Substitutions in a nanobody directed at a MIP18 family-like protein

The surface covered by the nanobody consisted of several loops and neighbouring helices of a MIP18 family-like domain-containing protein from Alphaproteobacteria. It was largely nonpolar, with a glutamate set among prolines, leucines and methionines. All structures and binding effects described here were predicted by computation, and none is an experimental finding.

Target sequence: MSDISGKYHSLDPAILECLSDVMDPELGLSVVDLGLVYQALRTPDAVEVALTLTTRACPLGGMIVEEARERLSHRFQDASRIDVRLVWEPVWKPDFITTGGQDLLGRLRRKTF

Starting nanobody sequence: QVQLQESGGGLVQAGGSLRLSCAASGYTNQIVGVGWYRQAPGKEREFVAAIAVSGYIYYADSVKGRFTISRDNAKNTVYLQMNSLKPEDTAVYYCAASLLPSDGMNYYWGQGTQVTVSS

Structure prediction before any mutation:
């Protein structure tokens, strides 16, 4: 939704496709749908990803980073370095959720817990 | 404001079973997911299992096939059925709710319930 590219590089489509399988296990939405991928850069020898979380208090950060790293390593076997890091600027907000993610959340909120 | 109350912990012999409950009260309509976490003495808190409001379910590798998470929407309660318990499952178990208010995500934690698995 919001454009954060002034702070980070553009988002490589192949990296995003790979990351669409990385789920926040409590929300049941991918890190891509949630707007958590701030950077996805492919260079000749590396894949560089910056992820954030919906809040710093989220206990799932290590698990999400490891899942992302594993999937990227499998997908980009010719990269000599896979770098996935957690970043906290800018602070994530719900309006960073993509149009598809917002659609899913709208349906989920109507069905409530 | 959401309150979470865990129950169902206790002492059980290895190979036994326990069912933990996490009952939610307050403004529960903002809950988008509930997870179970555990912390053994001297160790970091680790993820166990989660269920999203969508029904998406995820387990840590260490509990797959032994633990089952479920929810009862009528009671605003999430359960963790723990079978084939091992001494290494001994920990304080916490539930946490993920809430998505209009201005961000919040986490609310229960007080924890002790699970002790003896050999």
């Amino acid at each position: 939704m919001s454009d954060i590219s002034g702070k980070y590089h553009s988002l490589d489509p192949a990296i995003l496709e790979c990351l669409s399988d990385v789920m926040d296990p409590e929300l049941g939405l991918s890190v891509v749908d949630l707007g958590l991928v701030y950077q996805a850069l492919r260079t000749p020898d590396a894949v560089e990803v910056a992820l954030t979380l919906t809040t710093r208090a989220c206990p799932l950060g290590g698990m999400i980073v490891e899942e992302a790293r594993e999937r990227l390593s499998h997908r980009f076997q010719d990269a000599s370095r896979i770098d996935v890091r957690l970043v906290w600027e800018p602070v994530w907000k719900p309006d960073f959720i993509t149009t598809g993610g917002q659609d899913l959340l709208g349906r989920l909120r109507r069905k409530t817990f | 404001q959401v309150q979470l109350q865990e129950s169902g912990g206790g002492l059980v012999q290895a190979g036994g079973s326990l069912r933990l409950s996490c009952a939610a009260s307050g403004y529960t309509n903002q809950i988008v997911g509930v997870g179970w976490y555990r912390q053994a003495p001297g160790k970091e808190r680790e993820f166990v299992a989660a269920i999203a409001v969508s029904g998406y379910i995820y387990y840590a590798d260490s509990v797959k096939g032994r633990f089952t998470i479920s929810r009862d929407n009528a009671k605003n309660t999430v359960y963790l059925q723990m079978n084939s318990l091992k001494p290494e499952d001994t920990a304080v178990y916490y539930c946490a709710a993920s809430l998505l208010p209009s201005d961000g995500m919040n986490y609310y934690w229960g007080q924890g319930t002790q699970v002790t698995v003896s050999s």

Residues were numbered sequentially along each chain, without an antibody numbering scheme. Initially, binder Y37, S98 and Y107 hydrogen-bonded to target E26, while framework residues F47 and W109 covered nearby nonpolar side chains. Each step made one substitution in the parent sequence, meaning the best design up to that point.

A52Y, in CDR2, weakened predicted binding. The alanine had rested against target L27, whereas the tyrosine variant could not be placed with confidence. A lack of room for the ring was one possible cause.

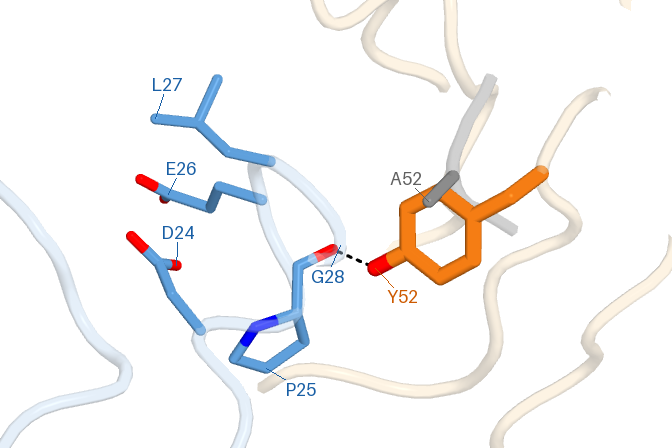
A52Y beside target P25, E26 and L27, with the old side chain in gray, the new one in orange and target residues in blue. These views use one predicted model apiece and draw its polar contacts as dashes; the discussion ignores those that don't recur across predictions.

L100F, in CDR3, was expected to weaken the complex greatly. The leucine had contacted target W92, P94 and L105, and its backbone had hydrogen-bonded to target R109. Phenylalanine gave no reliable binding arrangement, suggesting that hydrophobicity was insufficient without a suitable shape.

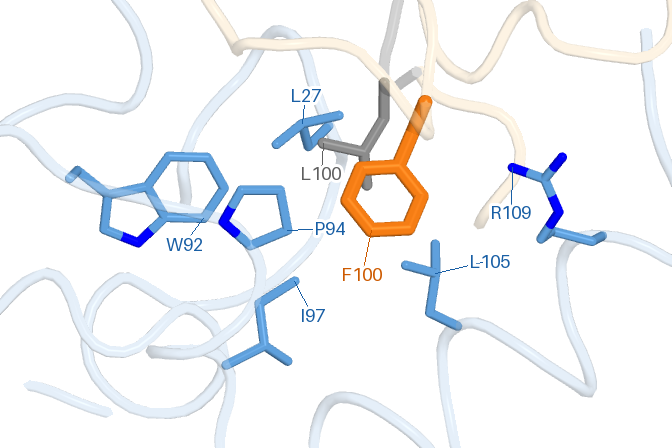
L100F with target W92, P94, L105 and R109.

Applied to CDR2, V53I was predicted to be roughly neutral, and valine was retained. Isoleucine preserved the contacts with target L108 and T112 and also reached R109 and F113, but this wider coverage brought no evident benefit.

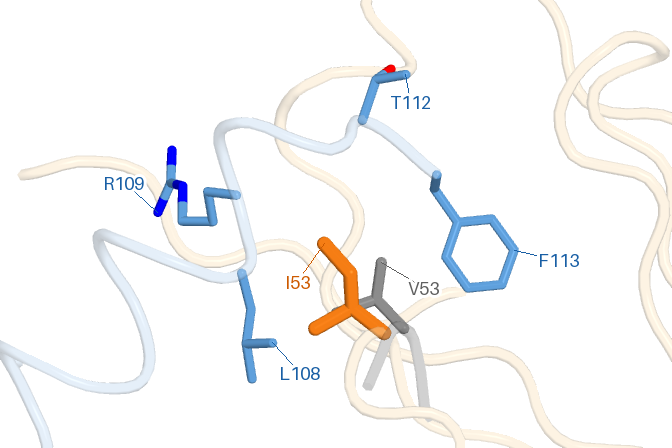
V53I with target L108, R109, T112 and F113.

Relative to the parent sequence, A97N in CDR3 gave an about equivalent predicted binder and was not kept. Neither residue touched the target consistently. Binder V34, N73 and V78 lost their contacts with target F113, which suggested that this terminal residue contributed little.

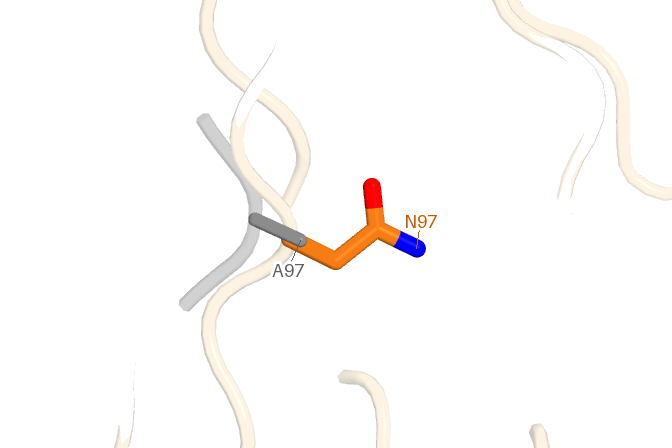
A97N, with no target residue near enough to be drawn.

M105L, in CDR3, had little effect on modelled binding and was set aside. Leucine lay against target L27 and T54 just as methionine had, so the two nonpolar side chains appeared interchangeable.

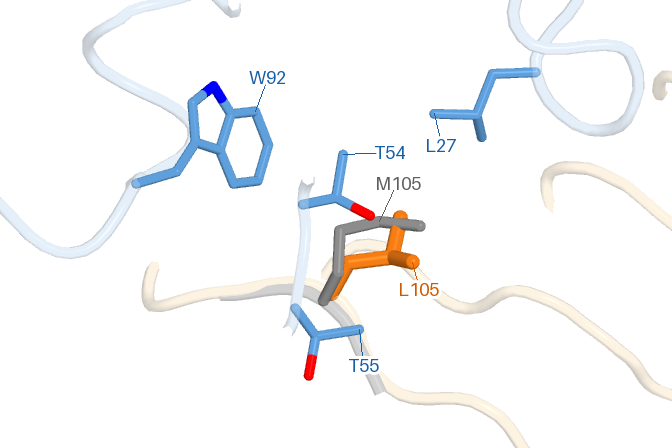
M105L with target L27, T54, T55 and W92.

A52T was expected to weaken the complex markedly. Where alanine had met target L27, threonine left the binding geometry unresolved. Both replacements at this position pointed to a preference for a small residue, although size alone did not explain why threonine fared worse than tyrosine.

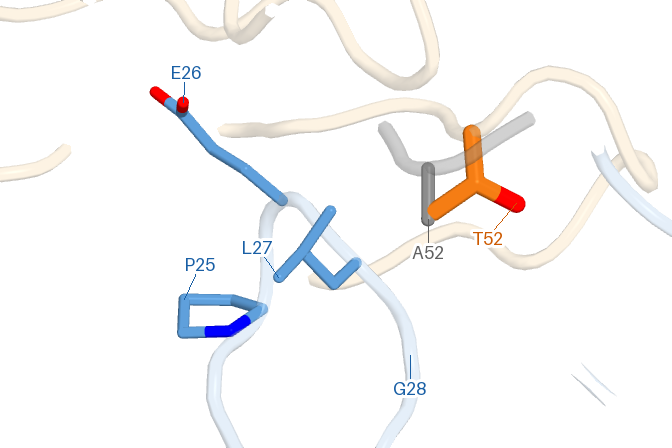
A52T with target P25, E26, L27 and G28.

M105H was predicted to be beneficial and entered the parent sequence. Histidine maintained methionine's contacts with target L27 and T54, reached T55 and formed a hydrogen bond to T54, while binder L100 lost contact with target P94. A ring able both to pack and to hydrogen-bond probably suited these threonines better than methionine or leucine did.

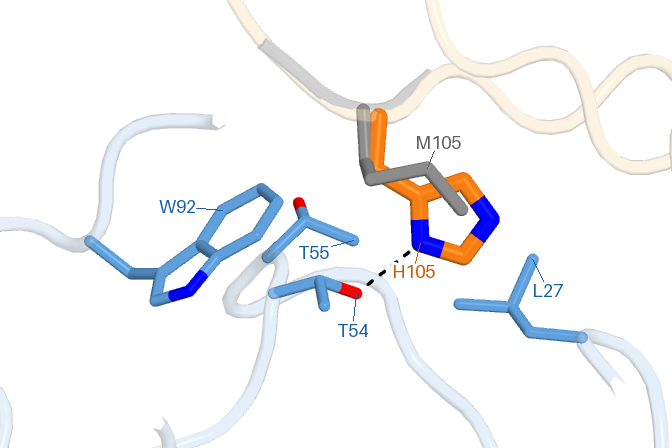
M105H with target L27, T54, T55 and W92.

Compared with this new parent sequence, D103W in CDR3 made a far poorer predicted binder. The aspartate had only grazed target P94, and the tryptophan variant had no dependable placement. So slight a contact did not explain the loss, though the bulky ring may have disturbed the loop.

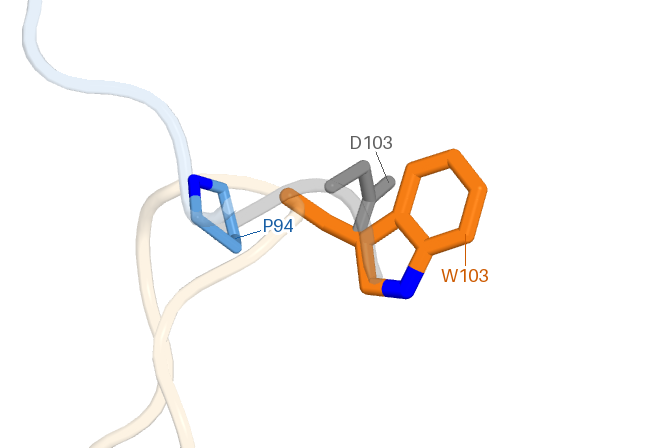
D103W superimposed on the parent's pose, with target P94.

S102T, next door in CDR3, left computed binding about the same, and serine stayed. Both side chains merely brushed target P94, consistent with a peripheral position where an extra methyl group mattered little.

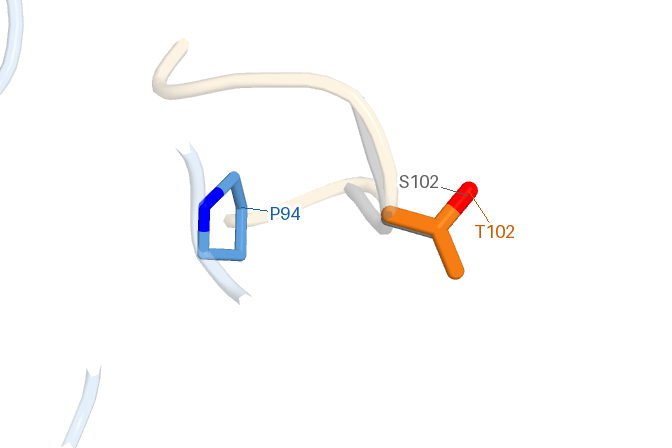
S102T with target P94.

G35F, in CDR1, was expected to destabilize the complex severely. Glycine had made marginal contact with target E26, and no convincing complex emerged with phenylalanine. A large ring at this position plausibly crowded the space occupied by the glutamate.

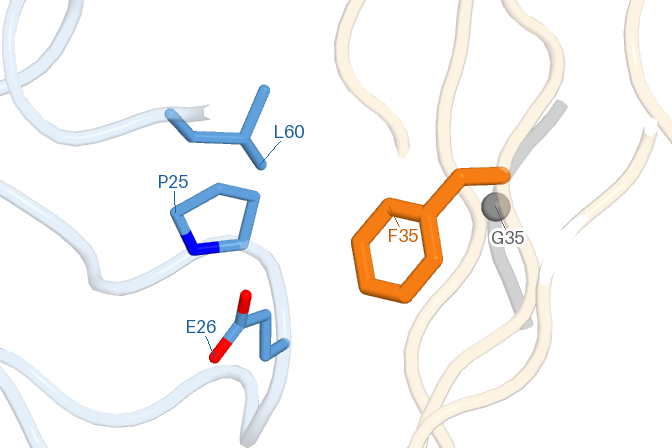
G35F with target P25, E26 and L60.

In CDR3, Y107R was predicted to benefit binding and was carried forward alongside H105. In the parent sequence, the tyrosine had lain against target T55, C58 and P59, no longer showing its initial hydrogen bond to E26. Arginine kept the P59 contact and formed a salt bridge with E26. The charge pairing apparently outweighed the reduced packing, which included a lost contact between binder V32 and target L27.

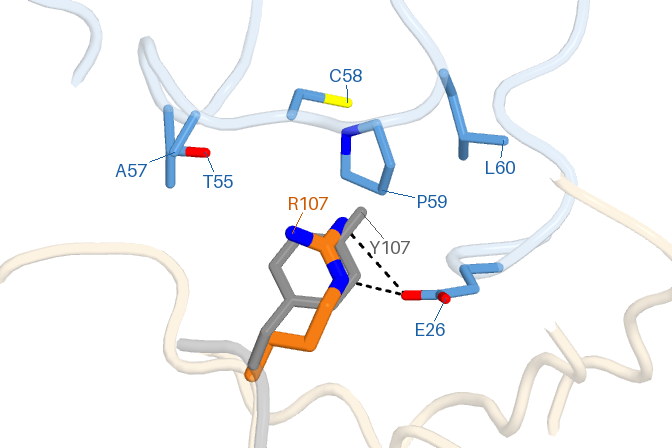
Y107R with target E26, T55, C58 and P59.

Against the updated parent sequence, S98P in CDR3 produced a much poorer binder in the prediction. Proline touched target E26 and L27 but could not supply serine's hydrogen bond to E26. Binder H105 also lost its contact with target L27 and its hydrogen bond to T54, and binder R107 parted from target P59. Both the missing hydroxyl and the constrained backbone may have contributed.

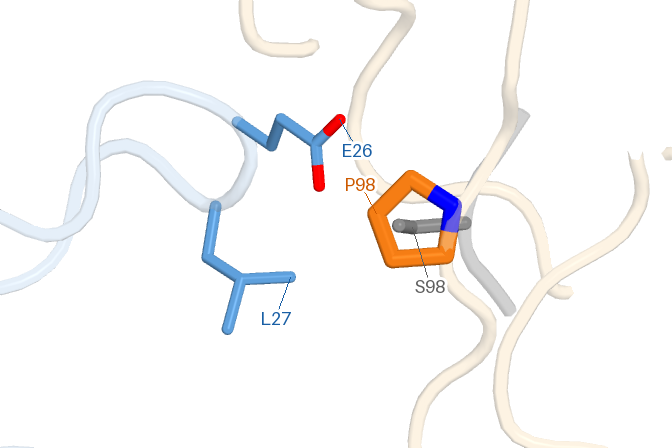
S98P with target E26 and L27.

L100W sharply weakened predicted binding. The leucine by then lay against target L27 and L105, and the tryptophan variant could not be positioned reliably. As with phenylalanine, a rigid aromatic side chain seemed to fit this site badly.

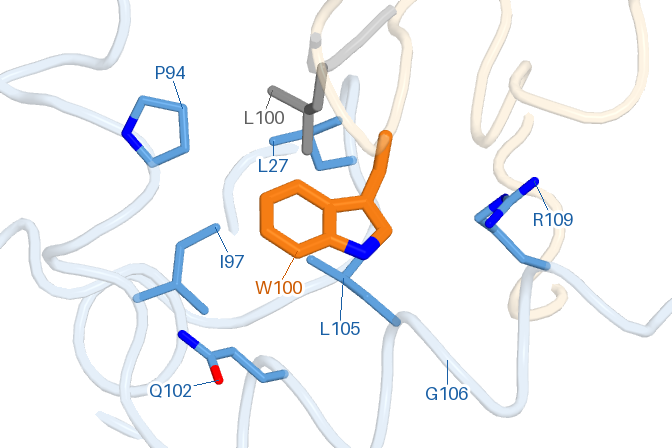
L100W with target L27, P94, L105 and R109.

L100D was likewise expected to weaken the complex greatly. No trustworthy arrangement replaced leucine's packing against target L27 and L105. Burying a carboxylate beside those leucines would be costly, and the three substitutions together implied a need for both aliphatic character and moderate size.

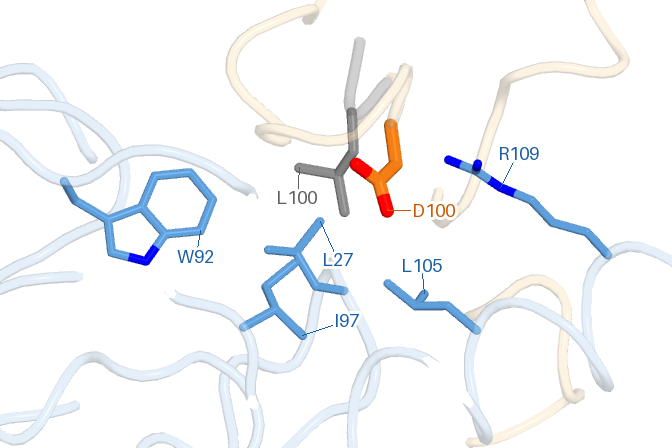
L100D superimposed on the parent's pose, with target L27, W92, L105 and R109.

Applied to CDR2, Y58T was predicted to be beneficial and joined the parent sequence. Tyrosine had contacted target P25 and M63, whereas threonine touched only P25, and binder Y56 also lost its contact with that proline. The contacts did not account for the gain, although the smaller residue may have let the surfaces settle together more easily.

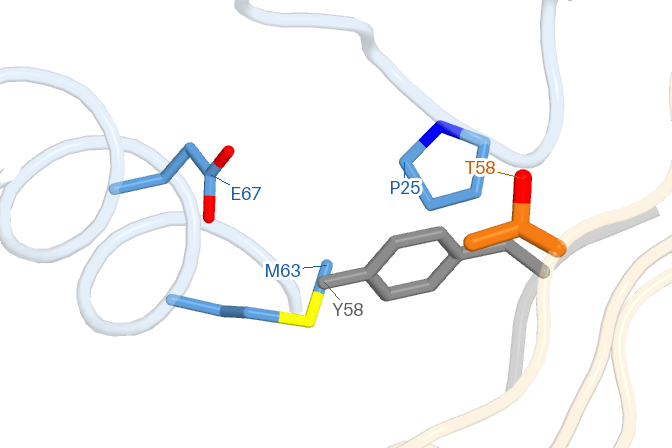
Y58T with target P25, M63 and E67.

Relative to that parent sequence, Y56R in CDR2 gave a comparable predicted binder and was not adopted. Arginine retained tyrosine's contact with target M23 but not that with G28, and it gained no salt bridge. The aromatic ring therefore appeared dispensable.

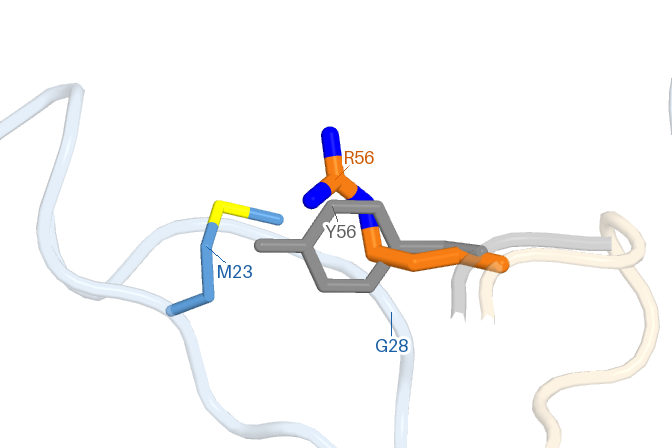
Y56R with target M23 and G28.

R107V strongly reduced modelled binding. Valine made no persistent target contact, giving up both the salt bridge to E26 and the packing against P59. A contact regained between binder L100 and target W92 did not compensate. The comparison with tyrosine and valine suggested that arginine's reach and charge both mattered.

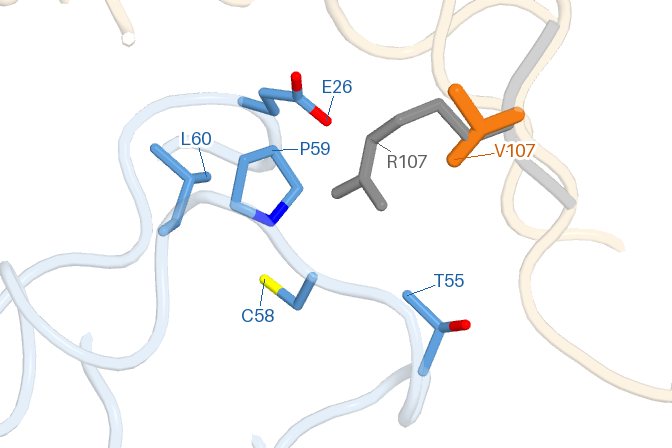
R107V with target E26, T55, C58 and P59.

The best design overall combined M105H, Y107R and Y58T. It was predicted to bind far better than the starting nanobody, and its interface was modelled with confidence.

Final nanobody sequence: QVQLQESGGGLVQAGGSLRLSCAASGYTNQIVGVGWYRQAPGKEREFVAAIAVSGYITYADSVKGRFTISRDNAKNTVYLQMNSLKPEDTAVYYCAASLLPSDGHNRYWGQGTQVTVSS

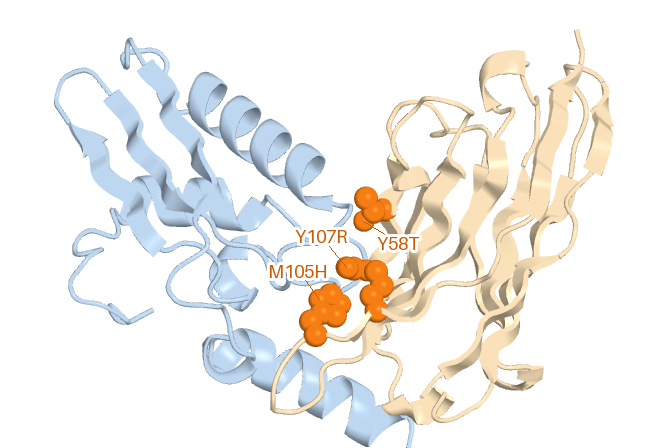
The whole final complex, with the target in pale blue, the binder in pale orange and the side chains changed by Y58T, M105H and Y107R as orange spheres.

Taken together, the predictions favored a binder that surrounded target E26 with polar partners: hydrogen bonds from Y37 and S98, and a salt bridge from a long, positive side chain at 107. Beside these, they favored histidine at binder position 105, able to pack and to hydrogen-bond with target T54, and leucine at 100 against target L27. The framework aromatics Y37, F47 and W109 covered the nonpolar target patch of P25, P59, L60 and M63, although none was varied. Threonine was preferred to tyrosine at binder position 58, while positions 53, 56, 97 and 102 tolerated the substitutions tried without gaining from them. The changes to avoid, according to the predictions, were larger residues at binder G35 and A52, aromatic or acidic residues at 100, tryptophan at 103, and replacements at 98 or 107 that removed a polar partner of target E26.